The starting design is a 77-residue minibinder that sits against an acetyltransferase from an unclassified Thalassospira.

Target sequence: MAPTVNTVLPEVCFIGPYCVVGTGVTIGERVVLDSYTSVDPGVIIGDDTIVIYRASIGGGAKIGKNCVIGGFIPENTVIGDRSRILGTLTHLHSDASMDWDHHEDSEDSPVVESDVFVGLGALVVGGVKLGRKSYICAGAVVNSDVPEKHIVSRGGKVIHYREWNGKLRHSPFFLG

Starting binder: MKKIVNGSSKYSVVVLRDYEDPNLYYVYVFHNVDGYLIALGDPRRLPKEEAEKSVEEIVKILEEKGEEPTVDVFPSN

Predicted structure:
């Protein structure tokens, strides 16, 4: 029988009850996997990242440092440092007839740059790029690239933060 | 020091250091299924002596059930 690929744990981390950690996963220092989270094979999670209760991280995803992951992350997604993902990222799933158990899906995964916020209930679809310091409002649906320092409204409008008509335009989130 | 958890063993008992208190340790029990590690229950957060006793109790229980867990206790730091 072929040996199982080992999982590497840091000296300090927290893994809550009923977390499921796949083969070949690398967990950074001081990472918190809250209860009932799943981390599929080959995932890399950077130091100081928190994976919130029931979040799910698809295989091969690369998660940066100091992130907060509270939603669903599809396979092979790249998430830059200090990003907070409370919503759902997903592949396009362009073939509805695809065999889920035997797929060789090569669909592009989202690329999330550093310092991005994806609000609760937001849905980010397909191989889009979320630019640095972009802000995806709660409940928004995103299916195209979002430029740096843009806000995506719940209605889908993509607006530079300085043009935003509301208090968010003043948020220190966009500074730097 | 990194801890390597052997995914080919059915159970692993692992002790990791507490983030906030250097005198406390977490005692984990992982169920290994096809290389996946499933964290069983809340990890116990205990002083070193109590953590050592907890590991011994857990290993004894598993061995009484015919299992041979892997055991990785106390960081080498």

The binder's first strand pairs with the target backbone at Thr7 and Leu9, and its fourth at Tyr18, Cys19 and Val21. Between them, binder side chains cover a mostly hydrophobic stretch from target Leu9 to Ile15. All structures and binding outcomes here are predictions, with no experimental measurements behind them. Each trial modifies the best design so far, called the parent sequence.

## Trial 1: F30I and P43W

With F30I and P43W, predicted affinity falls far below that of the parent sequence, which stays. Binder Phe30 lay against target Leu9 and Ile15, and binder Pro43 against target Phe14. The variant cannot be placed reliably, so neither substitution can be singled out.

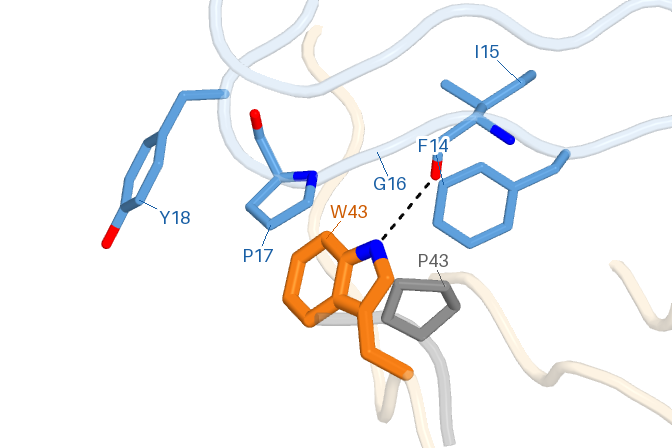
P43W near target Phe14 through Tyr18, with the old side chain gray, the new one orange and target residues blue. In every panel, a dashed line is a polar contact in that particular model; some don't hold up in repeat predictions, and the text doesn't count them.

## Trial 2: Y19I and Y26N

According to the prediction, the Y19I/Y26N variant binds better and becomes the parent sequence. In a binder loop, Ile19 keeps the tyrosine's contacts with target Val12 and Arg30. On the third strand, Asn26 only grazes target Phe14, which Tyr26 covered. Other contacts are lost too, leaving the gain unexplained.

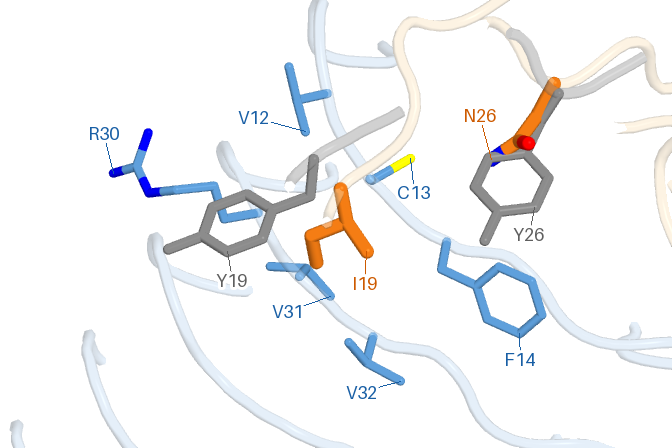
Y19I and Y26N beside target Val12, Cys13, Phe14 and Arg30.

## Trial 3: S12M and I61E

If S12M and I61E are applied, binding is expected to rise, so both carry forward. Unlike serine, Met12 reaches target Val5 from the second strand, and binder Gly7 and Asn32 also engage that valine. Burying it plausibly helps, although Glu61, on the binder's helix and without lasting target contact, could contribute indirectly.

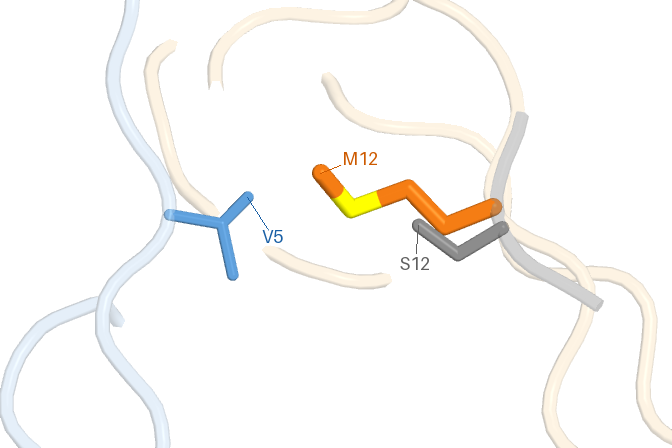
S12M beside target Val5.

## Trial 4: L16F, D18A and D42E

The modelled interaction of the L16F/D18A/D42E variant loses much of its strength, and the set is dropped. On the second strand, Phe16 presses against target Leu9, Pro10, Cys13 and Ile15, where leucine made only light contact. Binder position 18 still skims target Val12, and 42 still meets target Pro17. These contacts do not account for the loss.

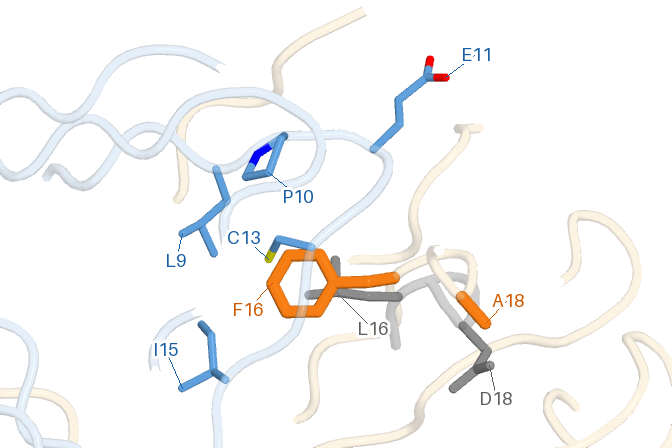
L16F and D18A with target Leu9, Pro10, Glu11, Cys13 and Ile15.

## Trial 5: N6S, Y28V and E68D

Relative to the parent sequence, N6S/Y28V/E68D is predicted to bind better and is kept. On the third strand, Val28 gives up the tyrosine's packing and hydrogen bond with target Ile15. However, binder Leu16 settles onto target Cys13 and Ile15, perhaps using the freed space, and binder Arg17 regains backbone pairing with target Glu11. Binder positions 6 and 68 contribute little or no contact.

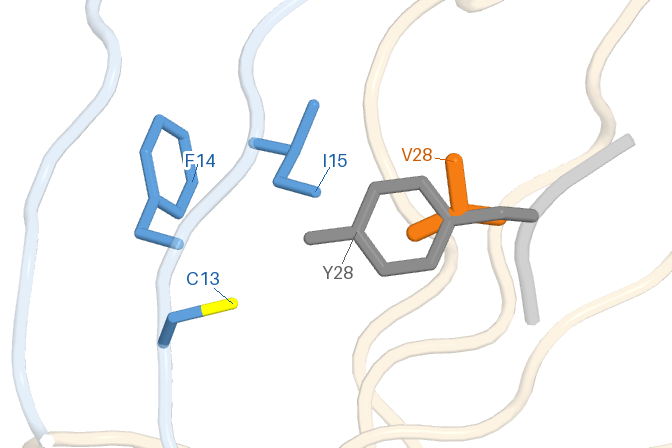
Y28V near target Cys13, Phe14 and Ile15.

## Trial 6: I4V, L16F and D42E

The complex bearing I4V, L16F and D42E is computed to be tighter, making this the parent sequence. All three positions keep their partners, with Phe16 on target Leu9, Cys13 and Ile15, while binder Lys2 gains target Leu9, Pro10 and Gly28. Trial 4 also included L16F and D42E. The difference may be room left by Y28V, retention of binder Asp18, or I4V itself.

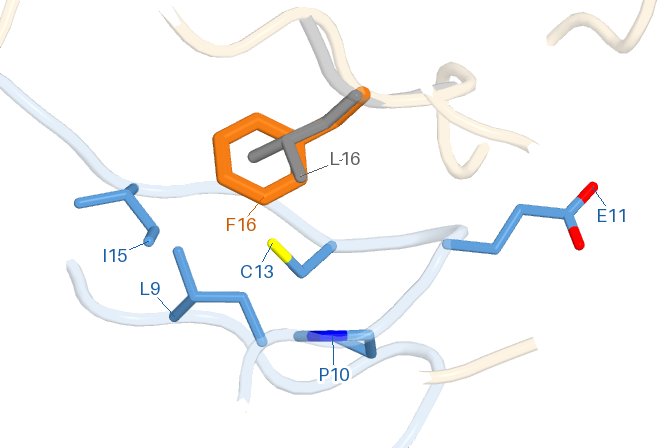
L16F among target Leu9, Cys13 and Ile15.

## Trial 7: K3E and L37T

With K3E and L37T, predicted affinity is sharply diminished, and neither is kept. Binder position 3 loses its backbone pairing with target Leu9, and the preceding residues lose contacts too. On the fourth strand, Thr37 still pairs with target Val21 but lacks leucine's contact with target Val5. Either loss could matter.

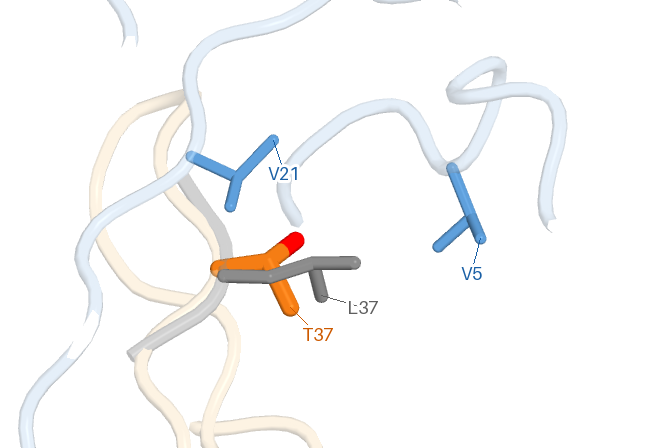
L37T near target Val5 and Val21.

## Trial 8: L37V and P43R

The prediction has the L37V/P43R variant binding far worse, with no dependable placement, so it is discarded. Valine, short and branched like threonine, may fail to reach target Val5. Arginine meanwhile replaces a rigid loop proline that rested on target Phe14.

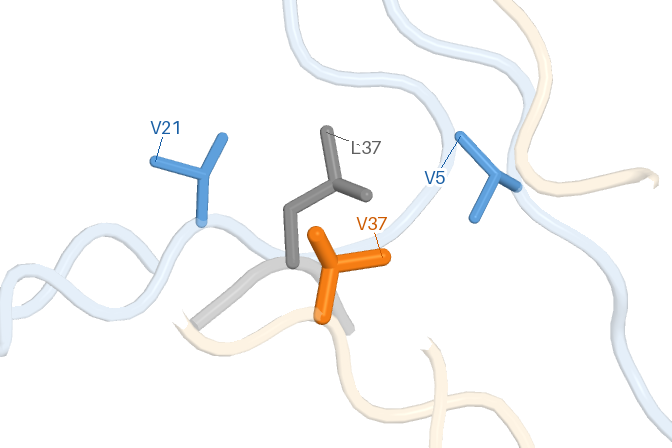
L37V laid onto the earlier design's pose, near target Val5 and Val21.

## Trial 9: K2Y and D18V

Applying K2Y and D18V is expected to lower binding, so the parent sequence stands. Binder Tyr2 gains a hydrogen bond to target Asp47 but loses target Leu9, and binder Glu42 leaves target Pro17. Val18, like the aspartate, only brushes target Val12. As in trial 4, removing Asp18 might disturb the binder's loop.

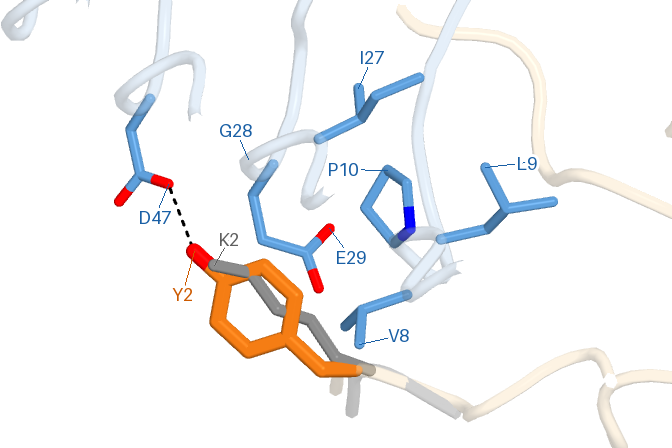
K2Y with target Val8, Leu9, Pro10, Gly28 and Asp47.

## Trial 10: G7N and F16A

The modelled interaction of the G7N/F16A variant weakens, and both are dropped. Binder Asn7 lacks glycine's backbone bond to target Val5. Ala16 gives up the ring's packing against target Leu9, Cys13 and Ile15, probably leaving that hydrophobic patch underfilled.

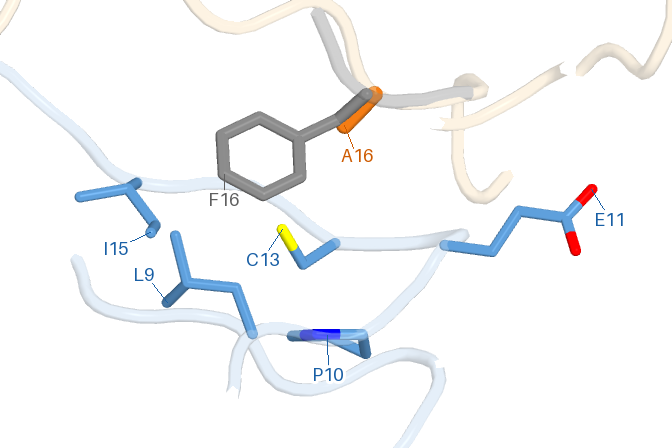
F16A facing target Leu9, Cys13 and Ile15.

## Trial 11: F30Q and I38T

Against the parent sequence, F30Q/I38T is predicted to bind far worse and is set aside. Binder Phe30 covered target Ile15, and binder Ile38 covered target Val20. Polar replacements probably suit those surfaces poorly, though no reliable bound structure emerges to show it.

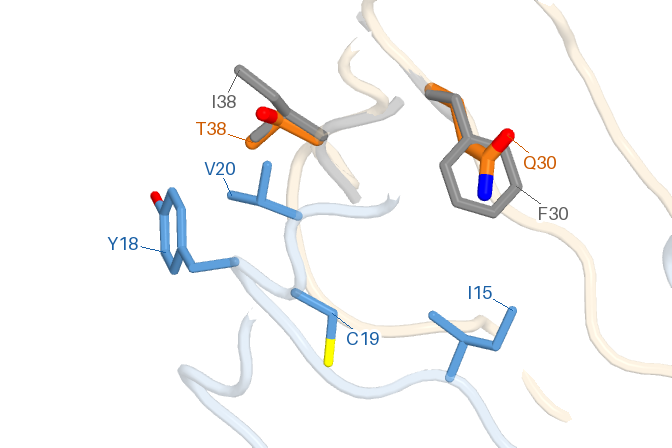
F30Q and I38T laid onto the earlier design's pose, near target Ile15 and Val20.

## Trial 12: G7S, F16L and E42D

The complex bearing G7S, F16L and E42D is computed to be looser, so the parent sequence remains. Binder Ser7 preserves the backbone bond to target Val5, and Asp42 stays on target Pro17. Binder Leu16 and Lys2 both lose target Leu9, suggesting that phenylalanine fills this space better.

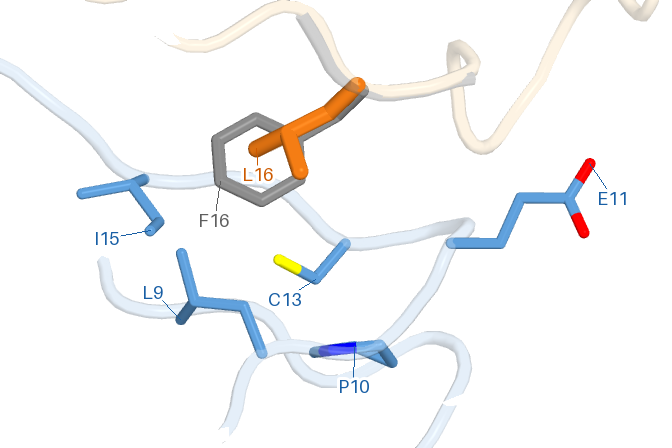
F16L beside target Leu9, Cys13 and Ile15.

## Trial 13: V4I, F16A and A39M

With V4I, F16A and A39M, predicted affinity drops steeply, and none is retained. The variant's placement is uncertain. Binder Val4 made only light contact, but the Phe16 ring is gone again, and methionine may crowd the spot where binder Ala39 paired with target Tyr18 and Cys19.

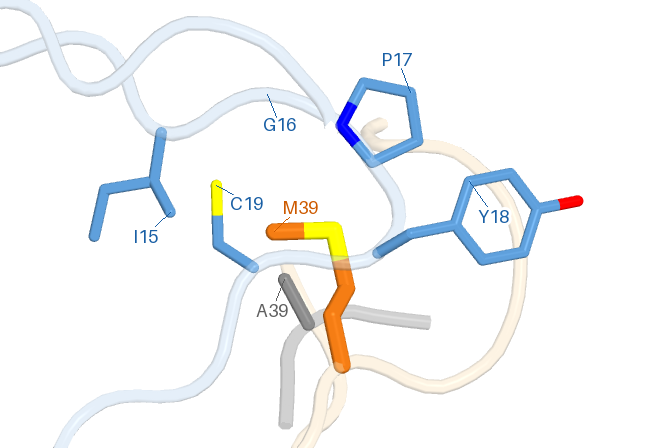
A39M near target Ile15, Tyr18 and Cys19.

## Trial 14: F30L, N32I and L37M

By prediction, the F30L/N32I/L37M variant binds worse, and it is not adopted. Binder Met37 adds packing against target Thr7 and Val21, and Ile32 stays on target Val5. The smaller Leu30 loses target Ile15, however, which together with lost contacts at binder Lys2 may outweigh the additions.

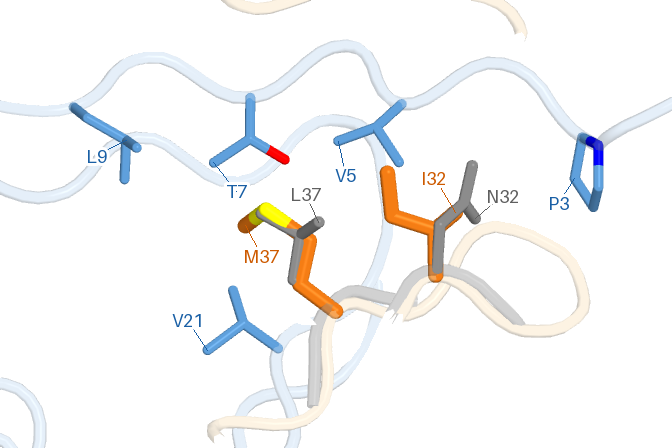
L37M and N32I with target Val5, Thr7 and Val21.

## Trial 15: K2S, V4I and F30W

If K2S, V4I and F30W are applied, binding is expected to stay about flat, leaving the parent sequence in place. Binder Trp30 spans target Ile15 and Val21, while Ser2 gives up lysine's packing and Ile4 remains peripheral. The gains and losses may cancel.

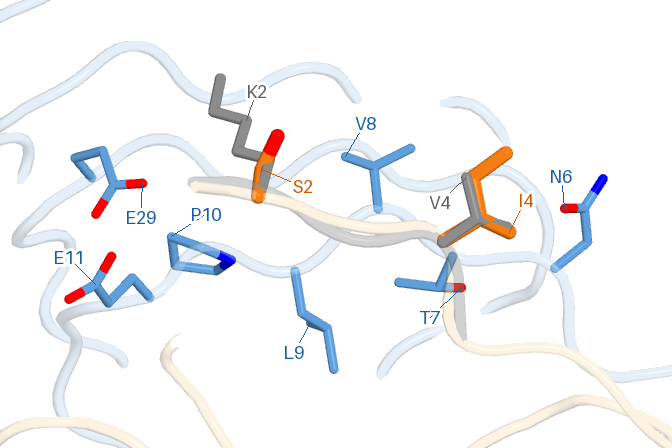
K2S and V4I along target Asn6 through Glu11, with Glu29.

## The resulting design

The best design comes from trial 6 and is predicted to bind far better than the start. It carries I4V, N6S, S12M, L16F, Y19I, Y26N, Y28V, D42E, I61E and E68D.

Final binder: MKKVVSGSSKYMVVVFRDIEDPNLYNVVVFHNVDGYLIALGEPRRLPKEEAEKSVEEIVKELEEKGEDPTVDVFPSN

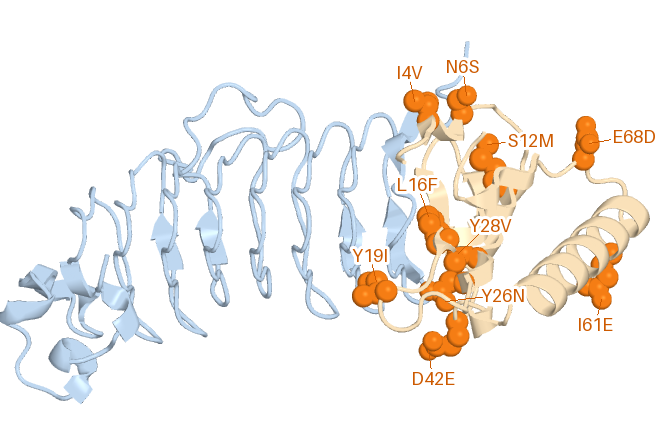
The final complex, with the target pale blue, the binder pale orange and changed side chains as orange spheres.

The predictions favor backbone pairing through binder positions 3, 5, 7, 37 and 39, with hydrophobic side chains between. That means Phe16 over target Leu9, Cys13 and Ile15, an aromatic residue at 30 on target Ile15, Met12 and Leu37 around target Val5, and Ile19 by target Val12. Binder Tyr36 and Ile38 cover target Val20, Lys2 lies along target Val8 to Pro10, and Arg17 forms a salt bridge with target Glu11. A small residue at binder position 28 may make room for Phe16.

Since substitutions always came in groups, what to avoid is an inference. The predictions disfavor binders that shrink 16 or 30, put short branched residues at 37, make 38 polar, enlarge 39, or replace Lys3, Asp18 or Pro43.